Client: The target is the Apea-like HEPN domain-containing protein from Nitrobacteraceae.

Target sequence: MPTTATFHSWLGTLFGHSESQVLLLLDNKMALQFLVAWSLFESKCFAGYVRAPDIAQYAQRTAPSIGPAALRDAAAHFHARYQDRKRFENLMHGHKDQRLLALLGRPFDELTSEDRLFLLVFVVFRYRNNIFHGNKGVESWLFYREQIQICVQAMQILVSHAEQTTPTMKDEAA

Starting minibinder: MSEEEILEILVKSFENALKNIEDYPDDINFKDDLFLYILAVTRVSSDDETARKYAEKLLEIYKKYKQ

Structure prediction before any mutation:
């Protein structure tokens, strides 16, 4: 039976990490939780692939059934965070979105549940893209720990909602 | 959802990530993505044999994409 140390040593050799660094990274749950949560979110909520234009349609179809309280704090966090111009520029990396800009320019309490969901999912999508564009390696996740945890929690809620909302045609012949 | 279904979803997500990132240097971004996805399949897998199987799947996708 191969030992965990043998497999993790091999993995470390492939990527220039010691076995101890691999074990430490495996124990660091947030980056791994983000990738698992994103993969499920993409599969269950977007039929296997998320594109930026699809986010508006997703927010429109999903906001009425998810409930206004479920993601409010997550959306509020990012609305407040991206009032800072440097943070917003880092999020977008030169990309522009007219709807996101408009929503950030309005008080959070004036936003609808659909607006808040759009903002939140767009930010999660940007985090996924920024992770895959970054050259800082896994250690850069430590700089965004709180934000990544909020993204993971939001995706968990949305995936759970999608799992629960499959219609059942019971009692139609009463 | 079974362990195998989650692992296959992770593999598909890696394929989608490679399609979605067209403007970055392959060796830098793809290696970081590959490493993160291998860590994810390792965490999900119930044993080292399963983890190696899916790590090798991800490596094959990475090699094919670099061609």
């Amino acid at each position: 039976m191969p030992t965990t140390a043998t497999f993790h040593s091999w993995l470390g050799t492939l990527f220039g990490h010691s076995e101890s660094q691999v074990l430490l990274l495996l124990d660091n749950k947030m980056a791994l939780q983000f990738l698992v949560a994103w993969s499920l979110f993409e599969s269950k909520c977007f039929a296997g692939y998320v594109r930026a234009p699809d986010i508006a349609q997703y927010a429109q179809r999903t906001a009425p059934s998810i409930g206004p309280a479920a993601l409010r704090d997550a959306a509020a966090h990012f609305h407040a965070r991206y009032q800072d111009r440097k943070r917003f520029e880092n999020l977008m990396h030169g990309h522009k979105d007219q709807r996101l800009l408009a929503l950030l320019g309005r008080p959070f309490d004036e936003l609808t549940s659909e607006d808040r969901l759009f903002l939140l999912v767009f930010v999660v999508f940007r985090y996924r893209n920024n992770i895959f564009h970054g050259n800082k390696g896994v250690e850069s996740w430590l700089f965004y720990r709180e934000q990544i945890q909020i993204c993971v929690q939001a995706m968990q809620i949305l995936v759970s909602h999608a799992e629960q909302t499959t219609p059942t045609m019971k009692d139609e012949a009463a | 959802m079974s362990e195998e279904e989650i692992l296959e979803i992770l593999v598909k997500s890696f394929e989608n990530a490679l399609k979605n990132i067209e403007d970055y240097p392959d060796d830098i971004n793809f290696k970081d993505d590959l490493f993160l996805y291998i860590l994810a399949v390792t965490r999900v897998s119930s044993d080292d044999e399963t983890a190696r199987k899916y790590a090798e799947k991800l490596l094959e996708i990475y090699k094919k994409y670099k061609q």

Consultant: All structures and outcomes here are computed predictions, with no experimental testing behind them.

Client: What does Y24L do to the binder?

Consultant: Predicted binding is reduced, so the starting design remains the current lead. Y24, in a binder loop, has no stable contact with the target, whereas leucine rests against target H133. Binder N20 also picks up target Y49. These added contacts leave the decline unexplained.

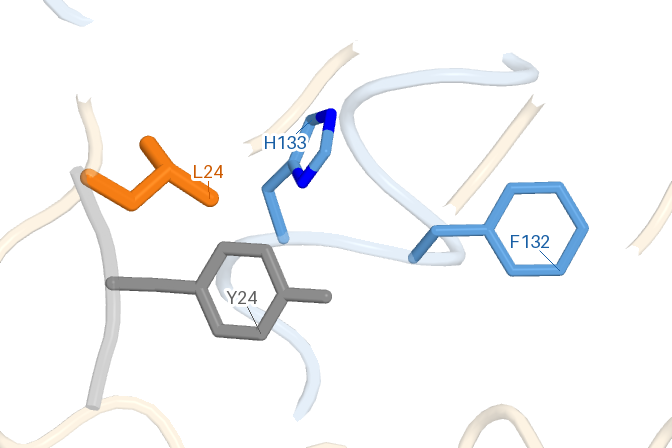
Y24L near target F132 and H133, with the old side chain in gray, the new in orange and target residues in blue. Each close-up shows one of several predicted models, with close polar atoms joined by dashes; a bond that most other predictions lack is treated as absent in the text.

Client: And Y37F, in the binder's second helix?

Consultant: Predicted binding is essentially unchanged, and the mutation is not kept. Phenylalanine preserves the tyrosine's packing against target L35 and also reaches target F132. The hydroxyl appears dispensable.

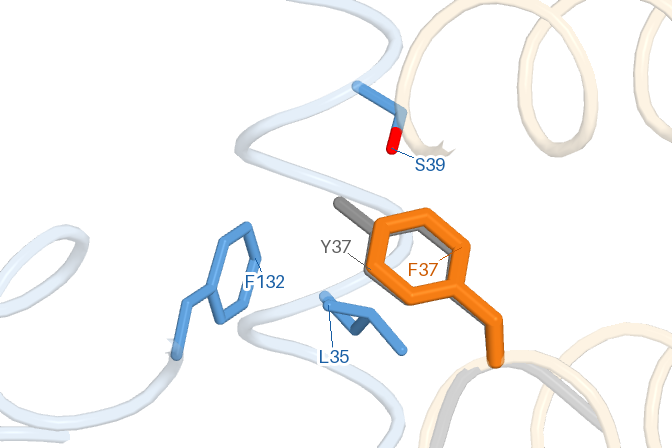
Y37F with target L35, S39 and F132.

Client: How does T42H fare?

Consultant: Predicted binding is sharply reduced. Threonine, in the second helix, sits against target F7 and L26. With histidine, the binder cannot be placed reliably, so the new contacts are unknown. A bulkier, polar ring may not fit between those hydrophobic side chains. T42 stays.

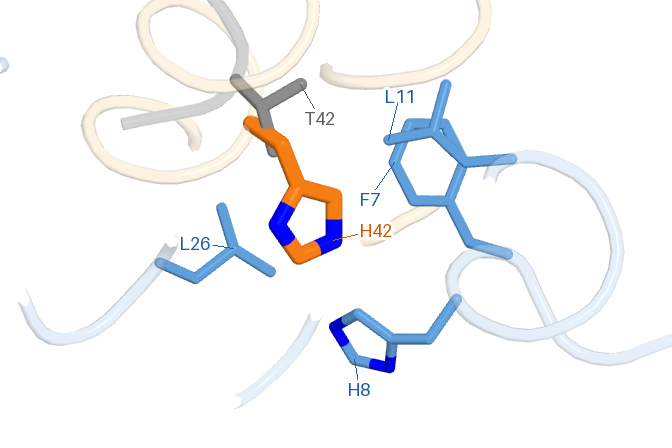
T42H among target F7, H8, L11 and L26.

Client: What about D32E?

Consultant: It reduces predicted binding and is dropped. The aspartate, also in the second helix, only grazes target G134 and G137. The longer glutamate keeps the charge and brushes target F132 instead, while binder N20 gains packing with target Y49. Such light contacts offer no clear cause.

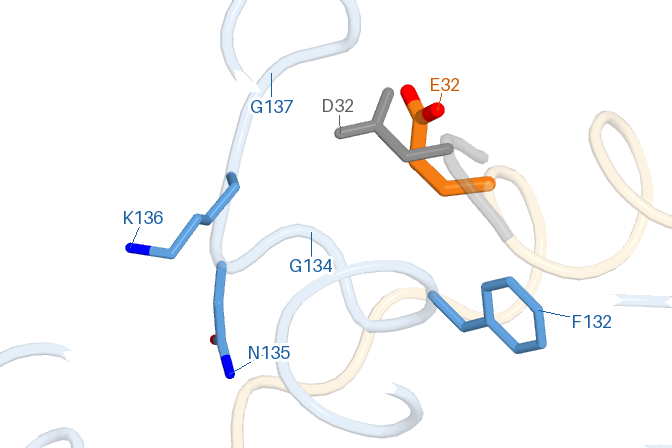
D32E beside target F132 and G134 through G137.

Client: What happens with A17V, in the first helix?

Consultant: Predicted binding is improved, and this design becomes the current lead. Alanine makes no lasting contact, and valine only skims target Y49 and R128. More happens in the nearby binder loop: N20 packs against target Y49 and hydrogen-bonds to target R51, and D23 forms a salt bridge with that arginine. Binder N16 loses its packing with target E42. The larger side chain may help indirectly, by settling the loop against the target.

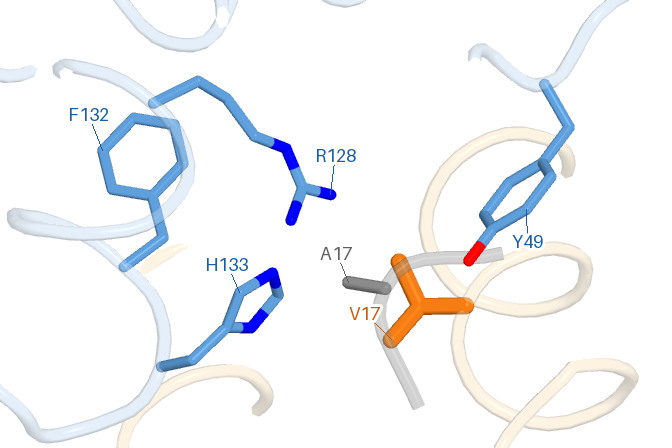
A17V with target Y49, R128, F132 and H133.

Client: What does Y24L do with V17 present?

Consultant: Here predicted binding is greatly reduced. In the current lead, binder Y24 packs against target Y49 and hydrogen-bonds to it. Leucine, with neither ring nor hydroxyl, just grazes target H133. Binder N16 and D23 also lose contacts with Y49, and binder N20 loses its hydrogen bond to target R51. The tyrosine seems to support this whole network, and it is retained.

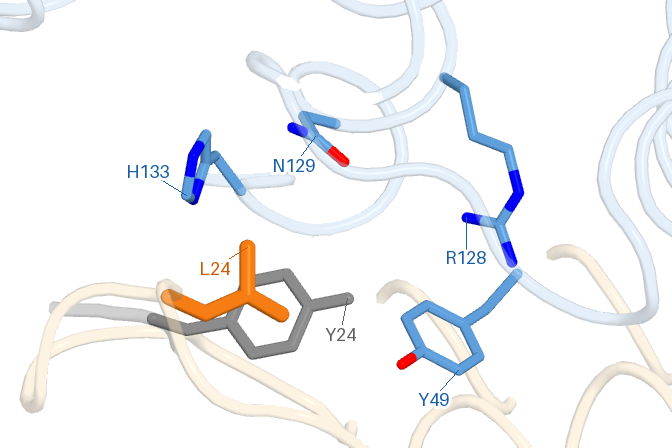
Y24L with target Y49, R128, N129 and H133.

Client: And Y37A?

Consultant: This design has much reduced predicted binding and is set aside. Alanine is too short to maintain the tyrosine's contact with target L35. In the binder loop, N20 and Y24 lose hydrogen bonds to target R51 and Y49, and I28 leaves target H133. Since phenylalanine was tolerated earlier, the ring's bulk is probably what matters.

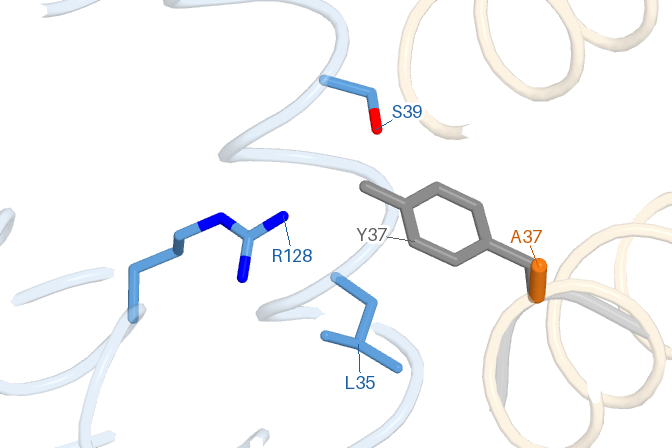
Y37A near target L35, S39 and R128.

Client: How about F35L, in the second helix?

Consultant: Predicted binding improves, making A17V+F35L the current lead. Phenylalanine touches target L11, F15, H17 and L25, while leucine keeps only F15. A smaller, still hydrophobic side chain might let the helix sit more comfortably, but the contacts alone do not explain the gain.

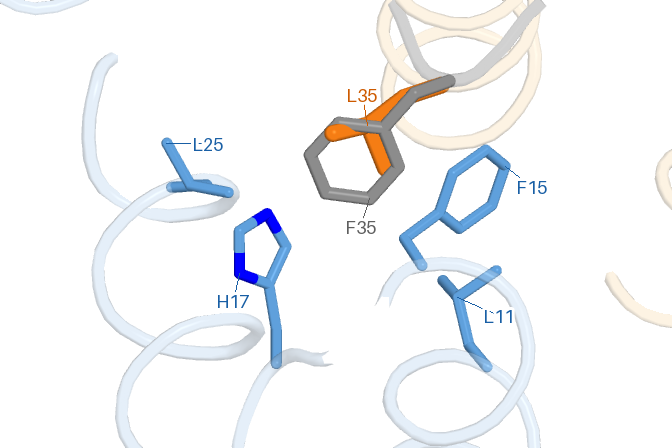
F35L with target L11, F15, H17 and L25.

Client: What comes of D33V?

Consultant: It improves predicted binding, so the current lead is now A17V+F35L+D33V. Both side chains lie against target F132 from the second helix, but valine offers that ring a nonpolar surface in place of a carboxylate, which is costly to shield from water. Binder V17 and Y24 now pack against F132 too, and binder L36 meets target L35. A tighter hydrophobic cluster is the likely benefit.

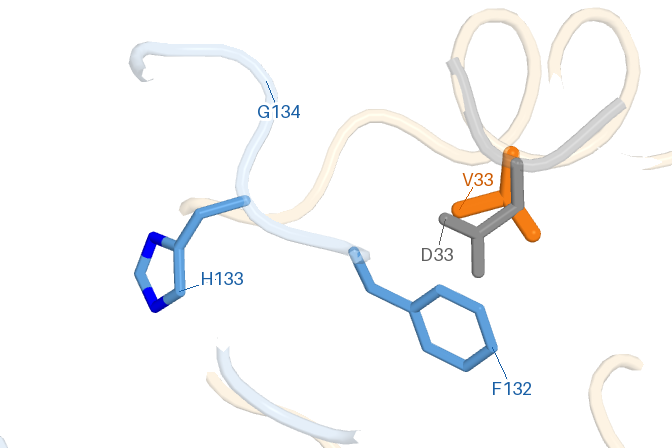
D33V beside target F132, H133 and G134.

Client: What is the effect of N20H, in the binder loop?

Consultant: Predicted binding is reduced, and the lead keeps N20. Histidine still packs against target Y49 but lacks the asparagine's hydrogen bond to target R51. Binder Y24 also loses its hydrogen bond to Y49. Binder P25 and D27 reach target H133, which apparently does not make up for the disrupted polar contacts.

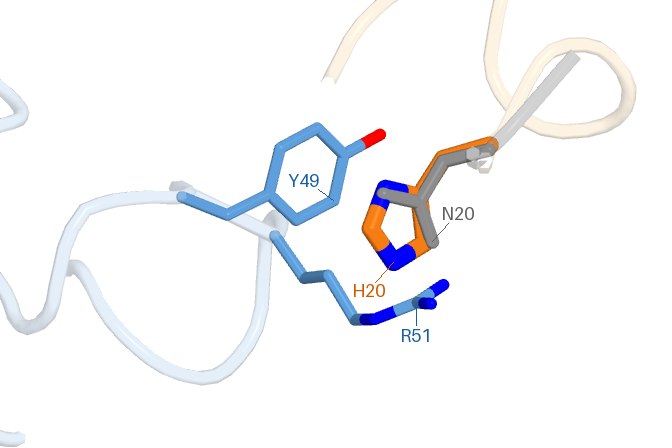
N20H with target Y49 and R51.

Client: And D48E, in the third helix?

Consultant: It leaves predicted binding about the same, so the lead stands. Both acids pack against target F7, and glutamate adds a hydrogen bond to its backbone. That bond may simply replace one to water, with little net benefit.

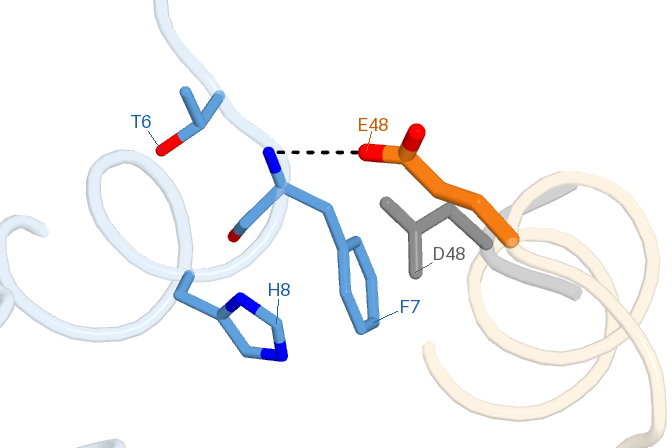
D48E near target T6, F7 and H8.

Client: What about A55L, in that same helix?

Consultant: Predicted binding is strongly reduced, and A55 stays. Alanine fits against target F7 and W10, whereas leucine scarcely reaches W10. Binder E56 also loses W10, and distant binder N16 loses its hydrogen bond to the backbone of target G48. The binder loop picks up target N129 and H133. Together, these changes suggest that the extra bulk shifts the binder out of a close fit.

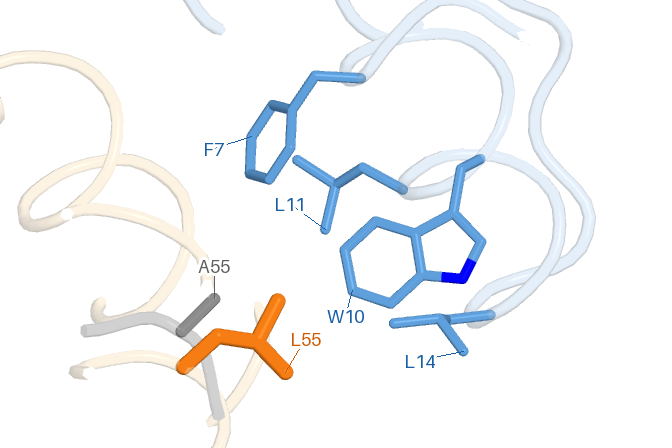
A55L with target F7, W10, L11 and L14.

Client: How does L39I do?

Consultant: Predicted binding is reduced by a wide margin, so leucine is kept. Both residues contact target L25, L26 and L32 from the second helix, so the contacts give no explanation. Isoleucine branches closer to the backbone, which could suit the helix or this leucine-lined surface less well.

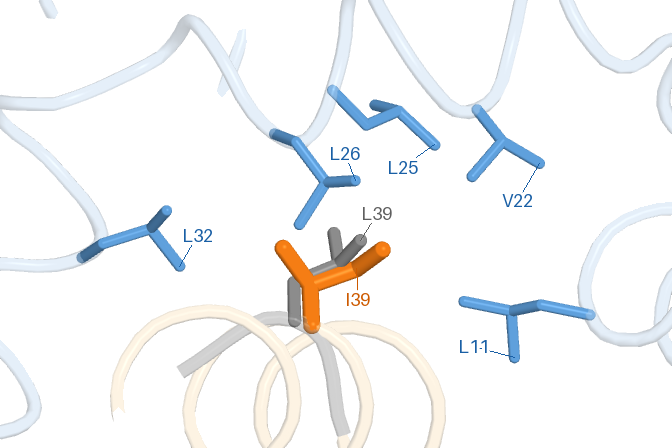
L39I among target L11, V22, L25, L26 and L32.

Client: What does Y24L do on top of A17V+F35L+D33V?

Consultant: Predicted binding is reduced, and the lead is unaltered. Binder Y24 now hydrogen-bonds to target Y49 and R128, and packs against them and target F132. Leucine retains only F132. Binder D23 loses its hydrogen bond to Y49, while binder P25 gains target H133. The lost bonds plausibly contribute, although tyrosine was also preferred in the starting design, where it had no stable contact.

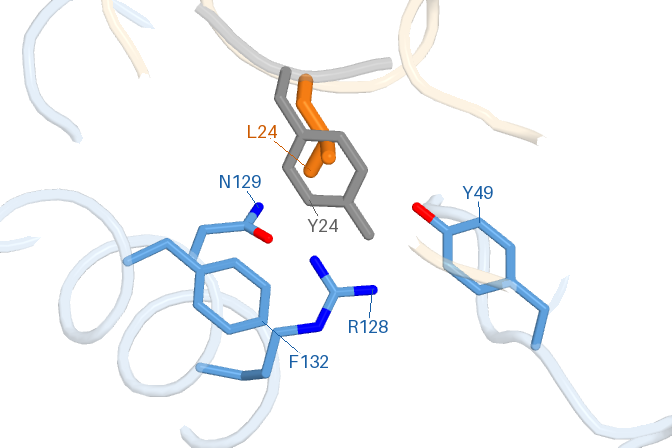
Y24L with target Y49, R128, N129 and F132.

Client: And N29Q?

Consultant: Predicted binding is effectively unchanged, and the mutation is not adopted. Neither amide makes a persistent target contact from this binder loop position, so the extra length probably has little to act on.

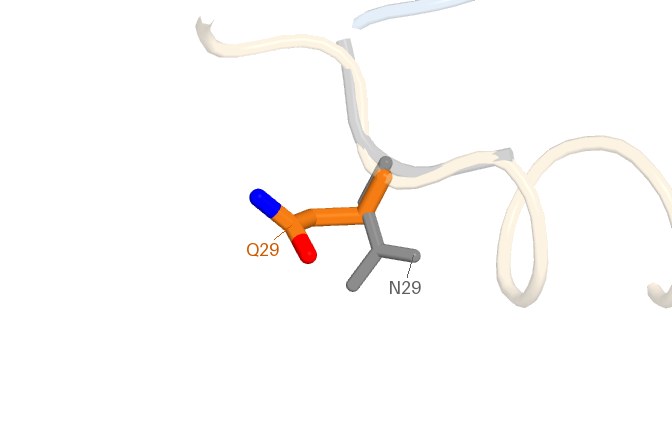
N29Q, with no target residue close enough to be drawn.

Client: Which design is best overall?

Consultant: A17V+F35L+D33V. Its predicted binding is greatly improved over the start, and its interface is modelled with confidence.

Final sequence: MSEEEILEILVKSFENVLKNIEDYPDDINFKDVLLLYILAVTRVSSDDETARKYAEKLLEIYKKYKQ

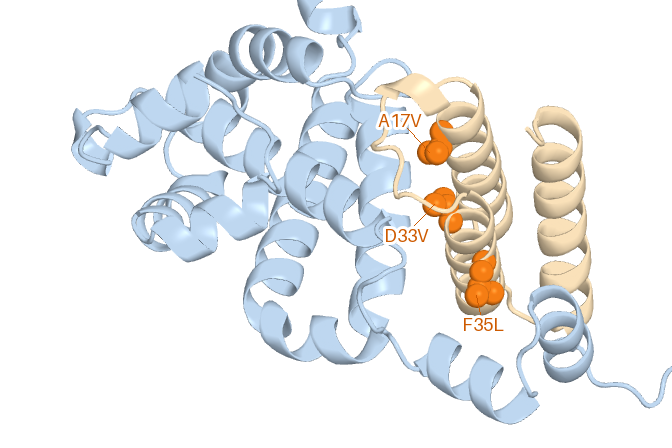
The whole final complex, with the target in pale blue, the binder in pale orange and side chains that differ from the start as orange spheres.

Client: What does this target want from a binder?

Consultant: The predictions favor hydrophobic side chains of the right size and shape. Target F132 is best served by a cluster that includes binder V17, Y24 and V33, with valine preferred to aspartate at 33. Binder position 37 calls for an aromatic ring against target L35, and binder position 35 does better with leucine than phenylalanine beside target F15. The surface formed by target L25, L26 and L32 favors leucine at binder position 39. Small residues suit the fit around target F7: binder T42 beside target L26, and binder A55 beside target W10.

On the polar side, the predictions favor keeping binder N20, D23 and Y24, which supply hydrogen bonds and a salt bridge to target Y49, R51 and R128. Binder I9, S13 and N16 also line the interface, near target S39 and Y49, but were never varied.

The conservative swaps at binder positions 29 and 48 make little difference. The mutations to avoid, on these predictions, are the bulkier T42H and A55L, the ring-removing Y24L and Y37A, and N20H, along with the mild-looking L39I and D32E.